Biochemist: The target is an Rrf2 family transcriptional regulator from Planctomycetota.

Target sequence: MAIIKRETDYAVRALRKLAGADDFVSVSVLAEGEDVPAIFLRKIMQRLNRAGMVQSRQGPFGGYRLNVAPEDITLLDVVETVQGPLVMNECFVEPEVCRRTEFCPVRVRLAELQVELNARLAEVTLGEVFSAEPAGEGAAR

Starting nanobody, numbered sequentially along the chain: DVQLQESGGGLVQAGGSLRLSCAASGSFSNFKIVGWWRQAPGKEREFVARIITGQPPLLADSVKGRFTISIDSAENTLALQMNRLKPEDTAVYYCFAYIDDDYWGQGTQVTVSS

Predicted starting complex, target first:
Amino acid sequence: MAIIKRETDYAVRALRKLAGADDFVSVSVLAEGEDVPAIFLRKIMQRLNRAGMVQSRQGPFGGYRLNVAPEDITLLDVVETVQGPLVMNECFVEPEVCRRTEFCPVRVRLAELQVELNARLAEVTLGEVFSAEPAGEGAAR
Amino acid sequence: DVQLQESGGGLVQAGGSLRLSCAASGSFSNFKIVGWWRQAPGKEREFVARIITGQPPLLADSVKGRFTISIDSAENTLALQMNRLKPEDTAVYYCFAYIDDDYWGQGTQVTVSS
């Protein structure tokens, strides 16, 4: 199971398209070339709007645009906005495992790793991601 | 049942400053997102600034460098410091909190005269 879910990947791709646009972009246009239904992408964009990353506008010339520079958005921001807090261990969400021990050395170690993962994701901005070369010398992403 | 109450709005000259405060019936640490939005006459409500626990504040480009958002844990208030105000900042400012639903305050009017 991937820690970064497909919906977060779609969100980053949509934000990349918005970063390259001069005006509002419709959900239909954002979905072009992406194997994702527009209805699903619209739900993702609503979450981004709630978090202040994008502005929505209704009407025939509506859609979405960025509210903030990509340099001010971290990967952690996008992950938590779209899919919720990262959870590395089922023990944090599965009560029967937690009921077996009040103190679990594995859980303590995984909690430390969770903090490090979050810190690393918070260090990466979308400005850096969008500036990166395509895979290898010319990677896309 | 979350209740939010804004204060600190008013009339100010361009270039001036105001500080908005928002009090909540529960601890701000219980929310996923807290922040400020604004609505000018005839326009849609727009994002101003927000805080997500454990992350740096995020501000709209239009207010970056002029506005600061913070939480006072001792007072349990969400603040918006607004400096170098411009007439285009004139709006009703709403305190916002999100956990499983959206919660909005009643709004406080900020009017910036030239």
């Amino acid at each position: 199971m991937a820690i970064i879910k497909r919906e977060t990947d779609y969100a980053v791709r949509a934000l990349r398209k918005l970063a390259g646009a001069d005006d509002f972009v419709s959900v239909s246009v954002l979905a072009e070339g992406e194997d994702v239904p527009a209805i699903f992408l619209r739900k993702i964009m609503q979450r981004l709007n709630r978090a202040g990353m994008v502005q929505s506008r209704q009407g025939p010339f509506g859609g979405y645009r960025l509210n903030v520079a990509p340099e001010d958005i971290t990967l952690l921001d996008v992950v938590e906005t779209v899919q919720g807090p990262l959870v590395m261990n089922e023990c944090f969400v599965e009560p029967e495992v937690c009921r077996r021990t009040e103190f679990c050395p594995v859980r303590v170690r995984l909690a430390e790793l969770q903090v490090e993962l979050n810190a690393r994701l918070a260090e990466v901005t979308l400005g850096e991601v969008f500036s990166a070369e395509p895979a290898g010398e010319g990677a896309a992403r | 049942d979350v209740q939010l109450q804004e204060s600190g709005g008013g009339l100010v000259q361009a270039g001036g400053s105001l500080r908005l405060s928002c009090a909540a019936s529960g601890s701000f640490s219980n929310f996923k997102i807290v922040g400020w939005w604004r609505q000018a006459p005839g326009k849609e409500r727009e994002f101003v600034a927000r805080i997500i626990t454990g992350q740096p504040p995020l501000l709209a480009d239009s207010v970056k460098g002029r506005f600061t958002i913070s939480i006072d844990s001792a007072e349990n208030t969400l603040a918006l410091q607004m400096n170098r105000l411009k007439p285009e900042d004139t709006a009703v400012y709403y305190c916002f909190a999100y956990i499983d639903d959206d919660y909005w305050g009643q709004g406080t009017q900020v009017t910036v005269s030239s």

Structural biologist: Every structure and outcome here comes from a prediction model, with no binding measurements behind it.

Biochemist: The first trial is I52L, in the binder's CDR2. What happens?

Structural biologist: The predicted effect is positive, and this becomes the working design. Isoleucine only grazes target E80 and T81, and leucine also brushes D77 in the same helix. Binder K64 gains packing against target D72. These small changes explain little, though moving the side chain's branch away from the backbone may improve the fit.

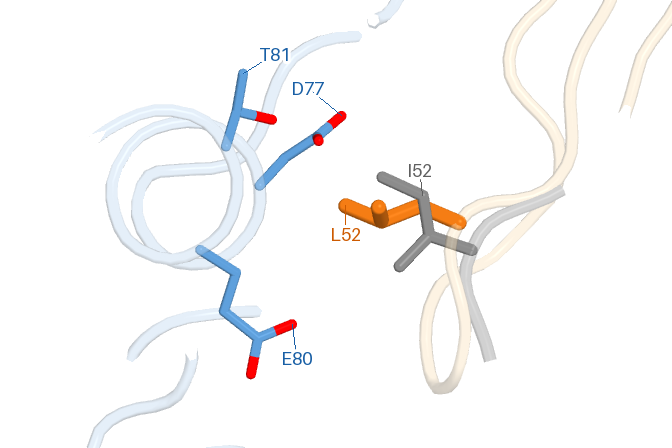
I52L near target D77, E80 and T81, with the old side chain gray, the new one orange and target residues blue. Each close-up shows one of several predicted models, with close polar atoms joined by dashes; the text counts only contacts that most of the models share.

Biochemist: With L52 in place, what about R50I+Q55H, both in CDR2?

Structural biologist: That is a large predicted loss, with no reliable pose. In the working design, binder R50 forms a salt bridge with target D77 and a hydrogen bond to the backbone of A51, while binder Q55 lies against target L76 and hydrogen-bonds to E80. Isoleucine cannot supply arginine's polar interactions, and histidine has a different reach from glutamine. Either could be responsible.

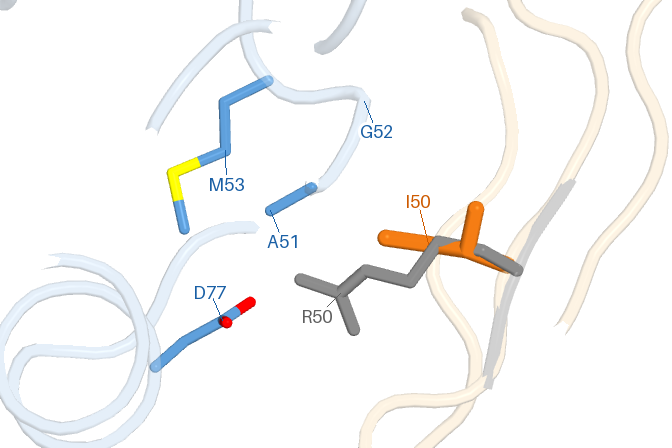
R50I laid onto the earlier design's pose, with target A51, G52, M53 and D77.

Biochemist: How does K32Y+T53R fare, in CDR1 and CDR2?

Structural biologist: The modelled interface improves, and both are carried forward. Binder K32 has no steady contact, whereas tyrosine hydrogen-bonds to the backbone of target E80 and rests against E80, G84 and P85. Glycine and proline offer a natural surface for a ring. Binder R53 only skims E80, as threonine does, and binder R50 gains packing on target A51. The tyrosine has the more visible role, but the gain belongs to the pair.

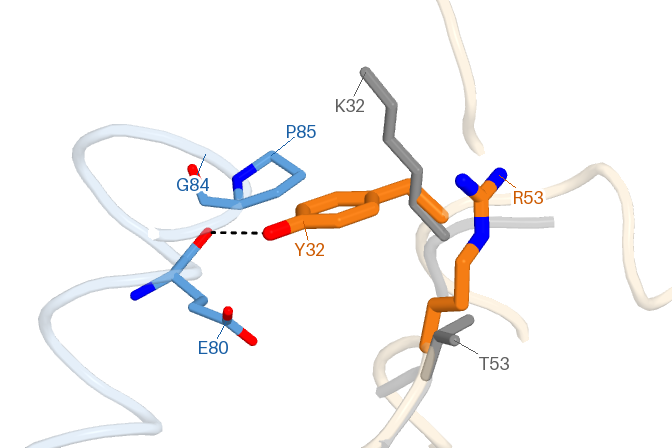
K32Y+T53R with target E80, G84 and P85.

Biochemist: What does S29L do, also in CDR1?

Structural biologist: The score is essentially unchanged, so the working design keeps serine. Neither side chain touches the target consistently, so the added hydrophobic surface seems to have no partner. Binder R50 loses its packing on target A51 at no evident cost.

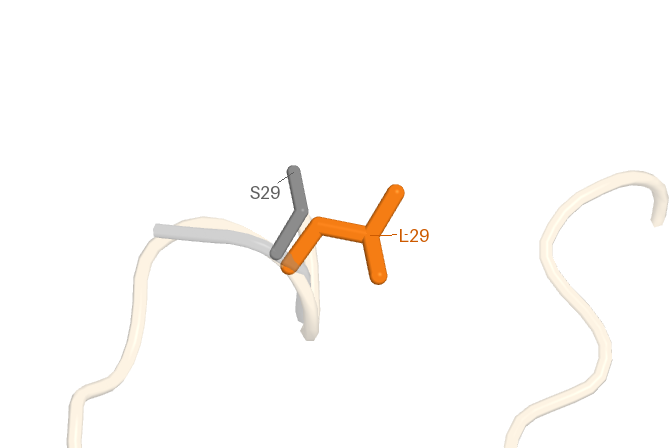
S29L, with no target residue close enough to be drawn.

Biochemist: And I33Q+Q55N, in CDR1 and CDR2?

Structural biologist: This pair is far inferior by the score. Binder I33 sits against target R50 and A51, and glutamine trades that packing for a hydrogen bond to the backbone of target R50. The shorter N55 still hydrogen-bonds to target E80 but loses L76, and binder R50 again loses its packing on A51. Polar bonds apparently do not make up for the nonpolar contact, though the two substitutions cannot be separated.

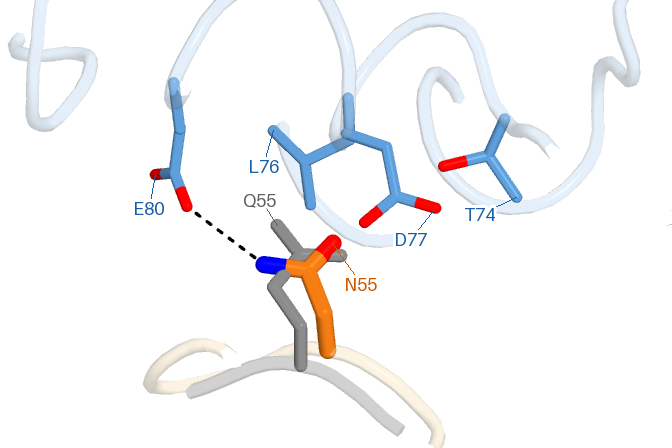
Q55N with target T74, L76, D77 and E80.

Biochemist: What if the binder's CDR1 tyrosine loses its hydroxyl, in Y32F?

Structural biologist: That is expected to hurt. The ring stays against target E80 and P85, but the backbone hydrogen bond and the G84 contact disappear. Farther away, binder E44 loses packing on target R57, as does binder K64 on D72. Since only the hydroxyl differs, I infer that it helps anchor the ring.

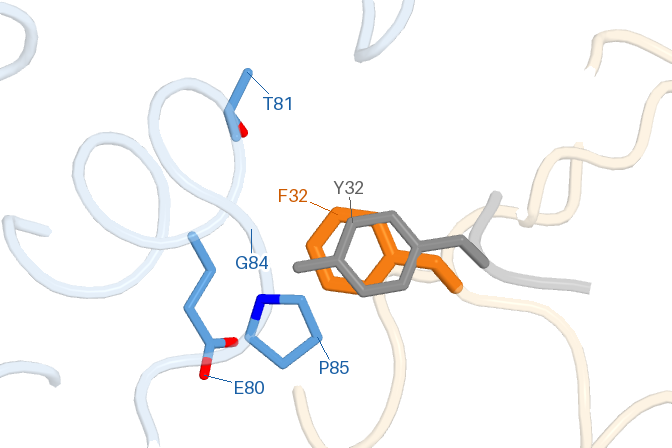
Y32F with target E80, T81, G84 and P85.

Biochemist: Suppose L52I restores the starting residue in the working design.

Structural biologist: The modelled interface deteriorates sharply, and the binder has no dependable placement. Leucine only lightly touches target D77, E80 and T81, so its contacts do not explain an effect this large. The starting design does dock with isoleucine, which suggests that the cost depends on the neighbours, now including binder Y32 and R53.

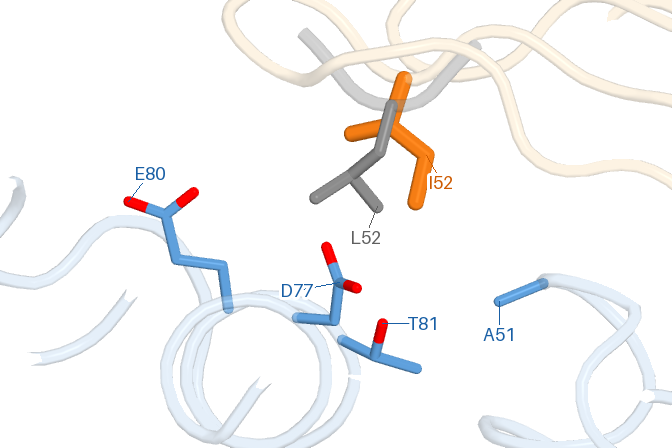
L52I with target A51, D77, E80 and T81.

Biochemist: Turning to CDR3, what comes of F96Y?

Structural biologist: The predicted effect is strongly negative, and no trustworthy pose emerges. Binder F96 lies against target R50, and aromatic rings generally suit arginine's long chain and flat charged end. Tyrosine keeps the ring, so perhaps its hydroxyl finds no room or no partner there.

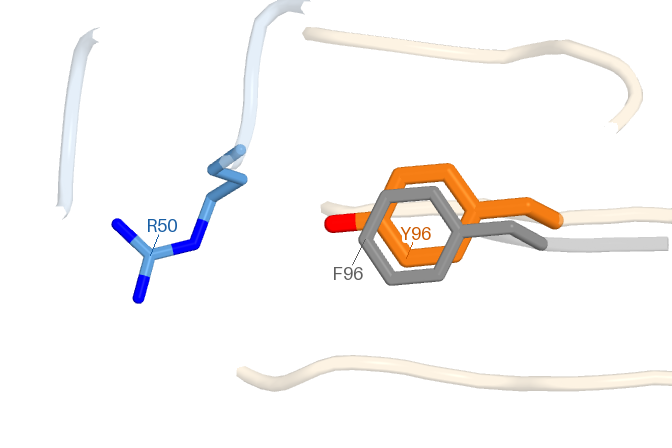
F96Y with target R50.

Biochemist: What about Y32F+R50Q, in CDR1 and CDR2?

Structural biologist: The combination is expected to hurt badly, leaving the pose uncertain. It removes the tyrosine hydroxyl along with the charge that binder R50 offers to target D77, and the shorter glutamine may not reach A51. Y32F alone gives a smaller loss and still docks, so R50Q probably adds damage, at least in this combination.

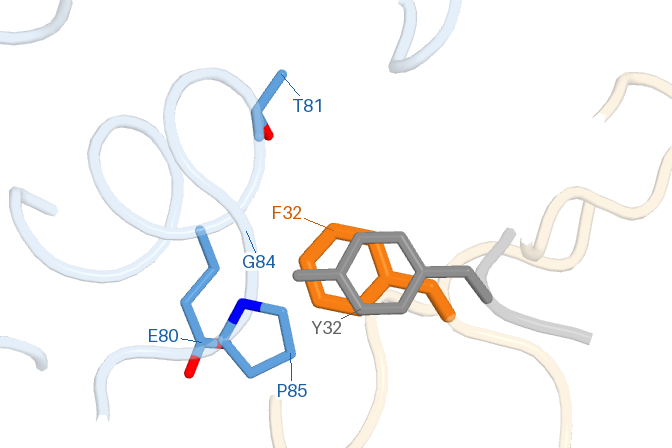
Y32F with target E80, T81, G84 and P85.

Biochemist: How do two smaller side chains do, L52A+Y98S, in CDR2 and CDR3?

Structural biologist: They bring a large predicted loss. Alanine gives up leucine's light contact with the target helix, and serine scarcely reaches target R50, which binder Y98 packs against. Binder Y32 also loses its hydrogen bond, I33 its contact with target R50, and E44 its contact with target R57. New packing by binder F47 on target V68 and binder Q55 on D77 does not compensate. The binder may be settling differently, through either substitution or both.

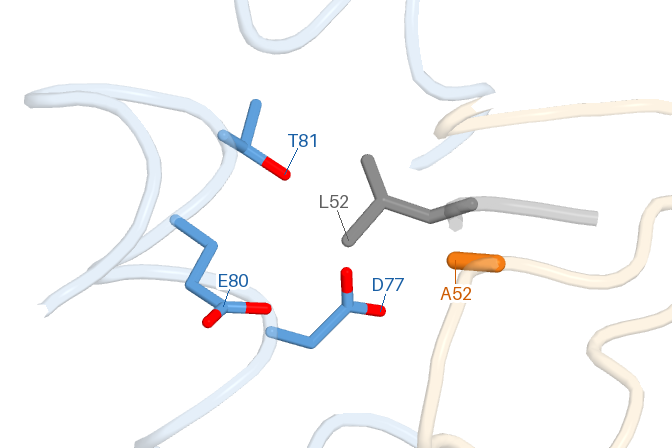
L52A with target D77, E80 and T81.

Biochemist: And F96S on its own?

Structural biologist: It is much inferior by the score. Serine makes no lasting contact where phenylalanine meets target R50, and binder R50 loses its packing on target A51. Taken with F96Y, this suggests that the position needs a large ring without a polar tip.

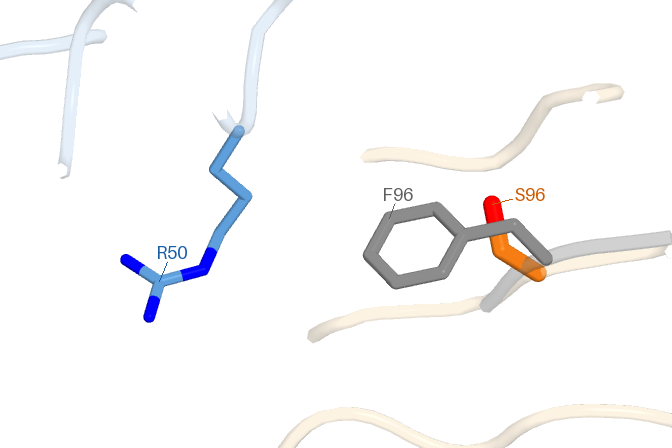
F96S with target R50.

Biochemist: What happens with R53S+D102T, in CDR2 and CDR3?

Structural biologist: The modelled interface deteriorates severely, with no convincing arrangement of the chains. Binder D102 forms a salt bridge with target R50, which neutral threonine cannot do. Binder R53 hardly touches target E80, although its charge could complement that acidic helix. The salt bridge is the more obvious casualty, but neither substitution is isolated.

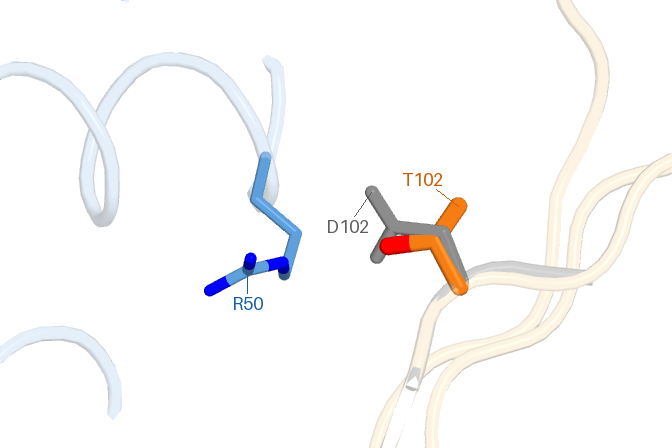
D102T laid onto the earlier design's pose, with target R50.

Biochemist: What does L59V do, in CDR2?

Structural biologist: It is superior by the score and joins the working design. Both side chains make only marginal contact with target V68. Binder R50 loses packing on target A51 and binder K64 on D72, though both keep their salt bridges. The contacts do not account for the gain. Valine might better support the stretch carrying binder L58 and D61, which both meet V68.

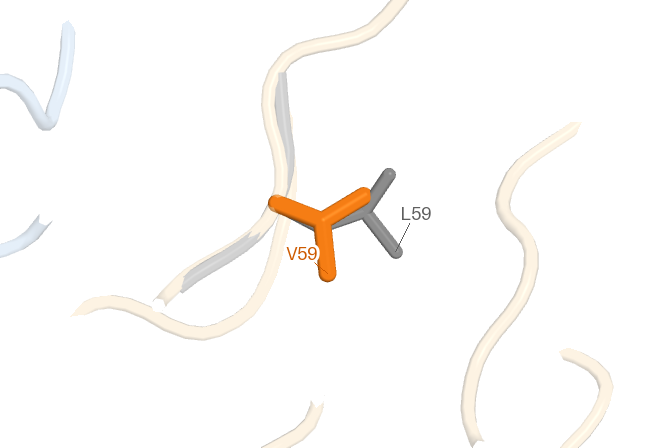
L59V, with no target residue close enough to be drawn.

Biochemist: With V59 included, how does R50Y+L52R fare in CDR2?

Structural biologist: The predicted effect is heavily negative, and the model cannot place the binder with confidence. Tyrosine cannot replace binder R50's salt bridge to target D77. An arginine at binder position 52 might seem suited to target D77 and E80, but it does not rescue the design. Lost charge pairing, crowding or both could be responsible.

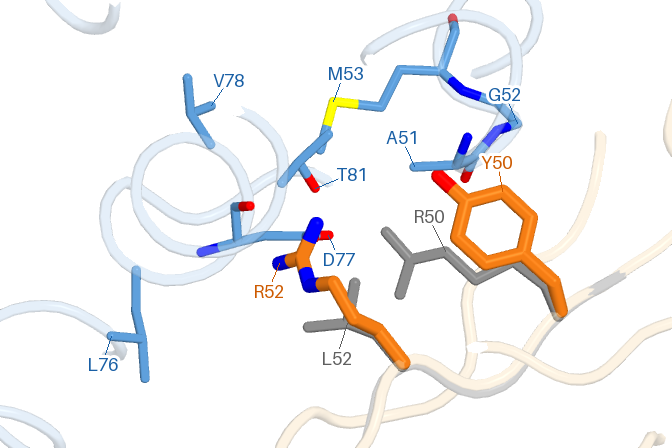
R50Y+L52R laid onto the earlier design's pose, with target A51, G52, M53, L76, D77, V78 and T81.

Biochemist: What about Y98D, in CDR3?

Structural biologist: It gives a steep predicted loss and no settled pose. Aspartate could in principle pair with target R50, but it removes the ring lying against that arginine, and binder D102 already supplies a counter-charge. Broad aromatic contact seems more useful here than another acid, which also fits the result with serine in L52A+Y98S.

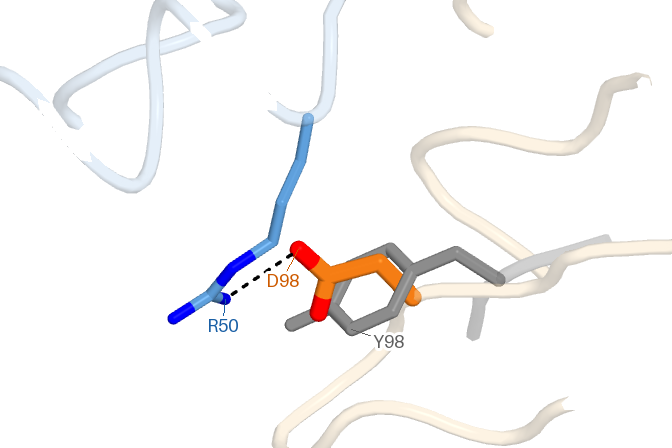
Y98D with target R50.

Biochemist: And L52E, in CDR2?

Structural biologist: That is expected to hurt greatly, again without a credible pose. Glutamate would put a negative charge beside target D77 and E80, where leucine makes light, neutral contact. Repulsion is plausible, but designs with isoleucine, alanine or arginine here also lose, the latter two alongside other substitutions. Leucine's particular shape and nonpolar character may be the common explanation.

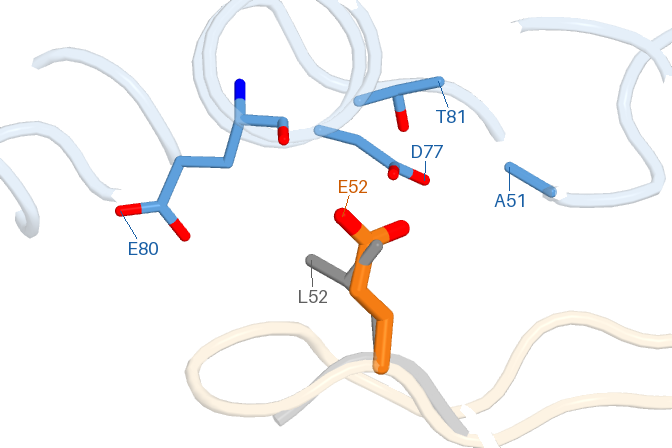
L52E laid onto the earlier design's pose, with target A51, D77, E80 and T81.

Biochemist: Which design is best overall?

Structural biologist: It is the one carrying K32Y+I52L+T53R+L59V, which is far superior to the start by the score and has a confidently predicted interface.

Final sequence: DVQLQESGGGLVQAGGSLRLSCAASGSFSNFYIVGWWRQAPGKEREFVARILRGQPPLVADSVKGRFTISIDSAENTLALQMNRLKPEDTAVYYCFAYIDDDYWGQGTQVTVSS

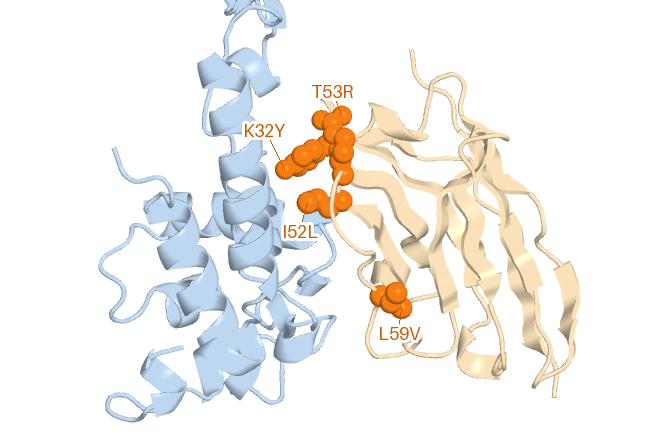
The whole final complex, with the target pale blue, the binder pale orange and side chains that differ from the start as orange spheres.

Biochemist: So what does this target want from a binder?

Structural biologist: The predictions favor surrounding target R50 with nonpolar and aromatic side chains, binder I33, F96 and Y98, plus an acid at D102. Along the target's acidic helix, they favor binder R50 pairing with D77 and bonding to the A51 backbone, and binder Q55 reaching L76 and E80. Binder position 32 does best with tyrosine, whose ring meets target G84 and P85 while its hydroxyl appears to hold the E80 backbone. Leucine at 52 and valine at 59 are preferred despite their slight contacts, and R53 is supported only in combination.

Binder E44, F47, L58, D61 and K64 complete the modelled interface against target G52, R57, N67 to A69 and D72, but no trial varies them. The predictions argue against shrinking the rings at binder 96 and 98, adding a hydroxyl at 96, removing the one at 32, or replacing L52. Paired substitutions that remove binder R50, D102, I33 or Q55 also fare poorly, so those residues are best kept.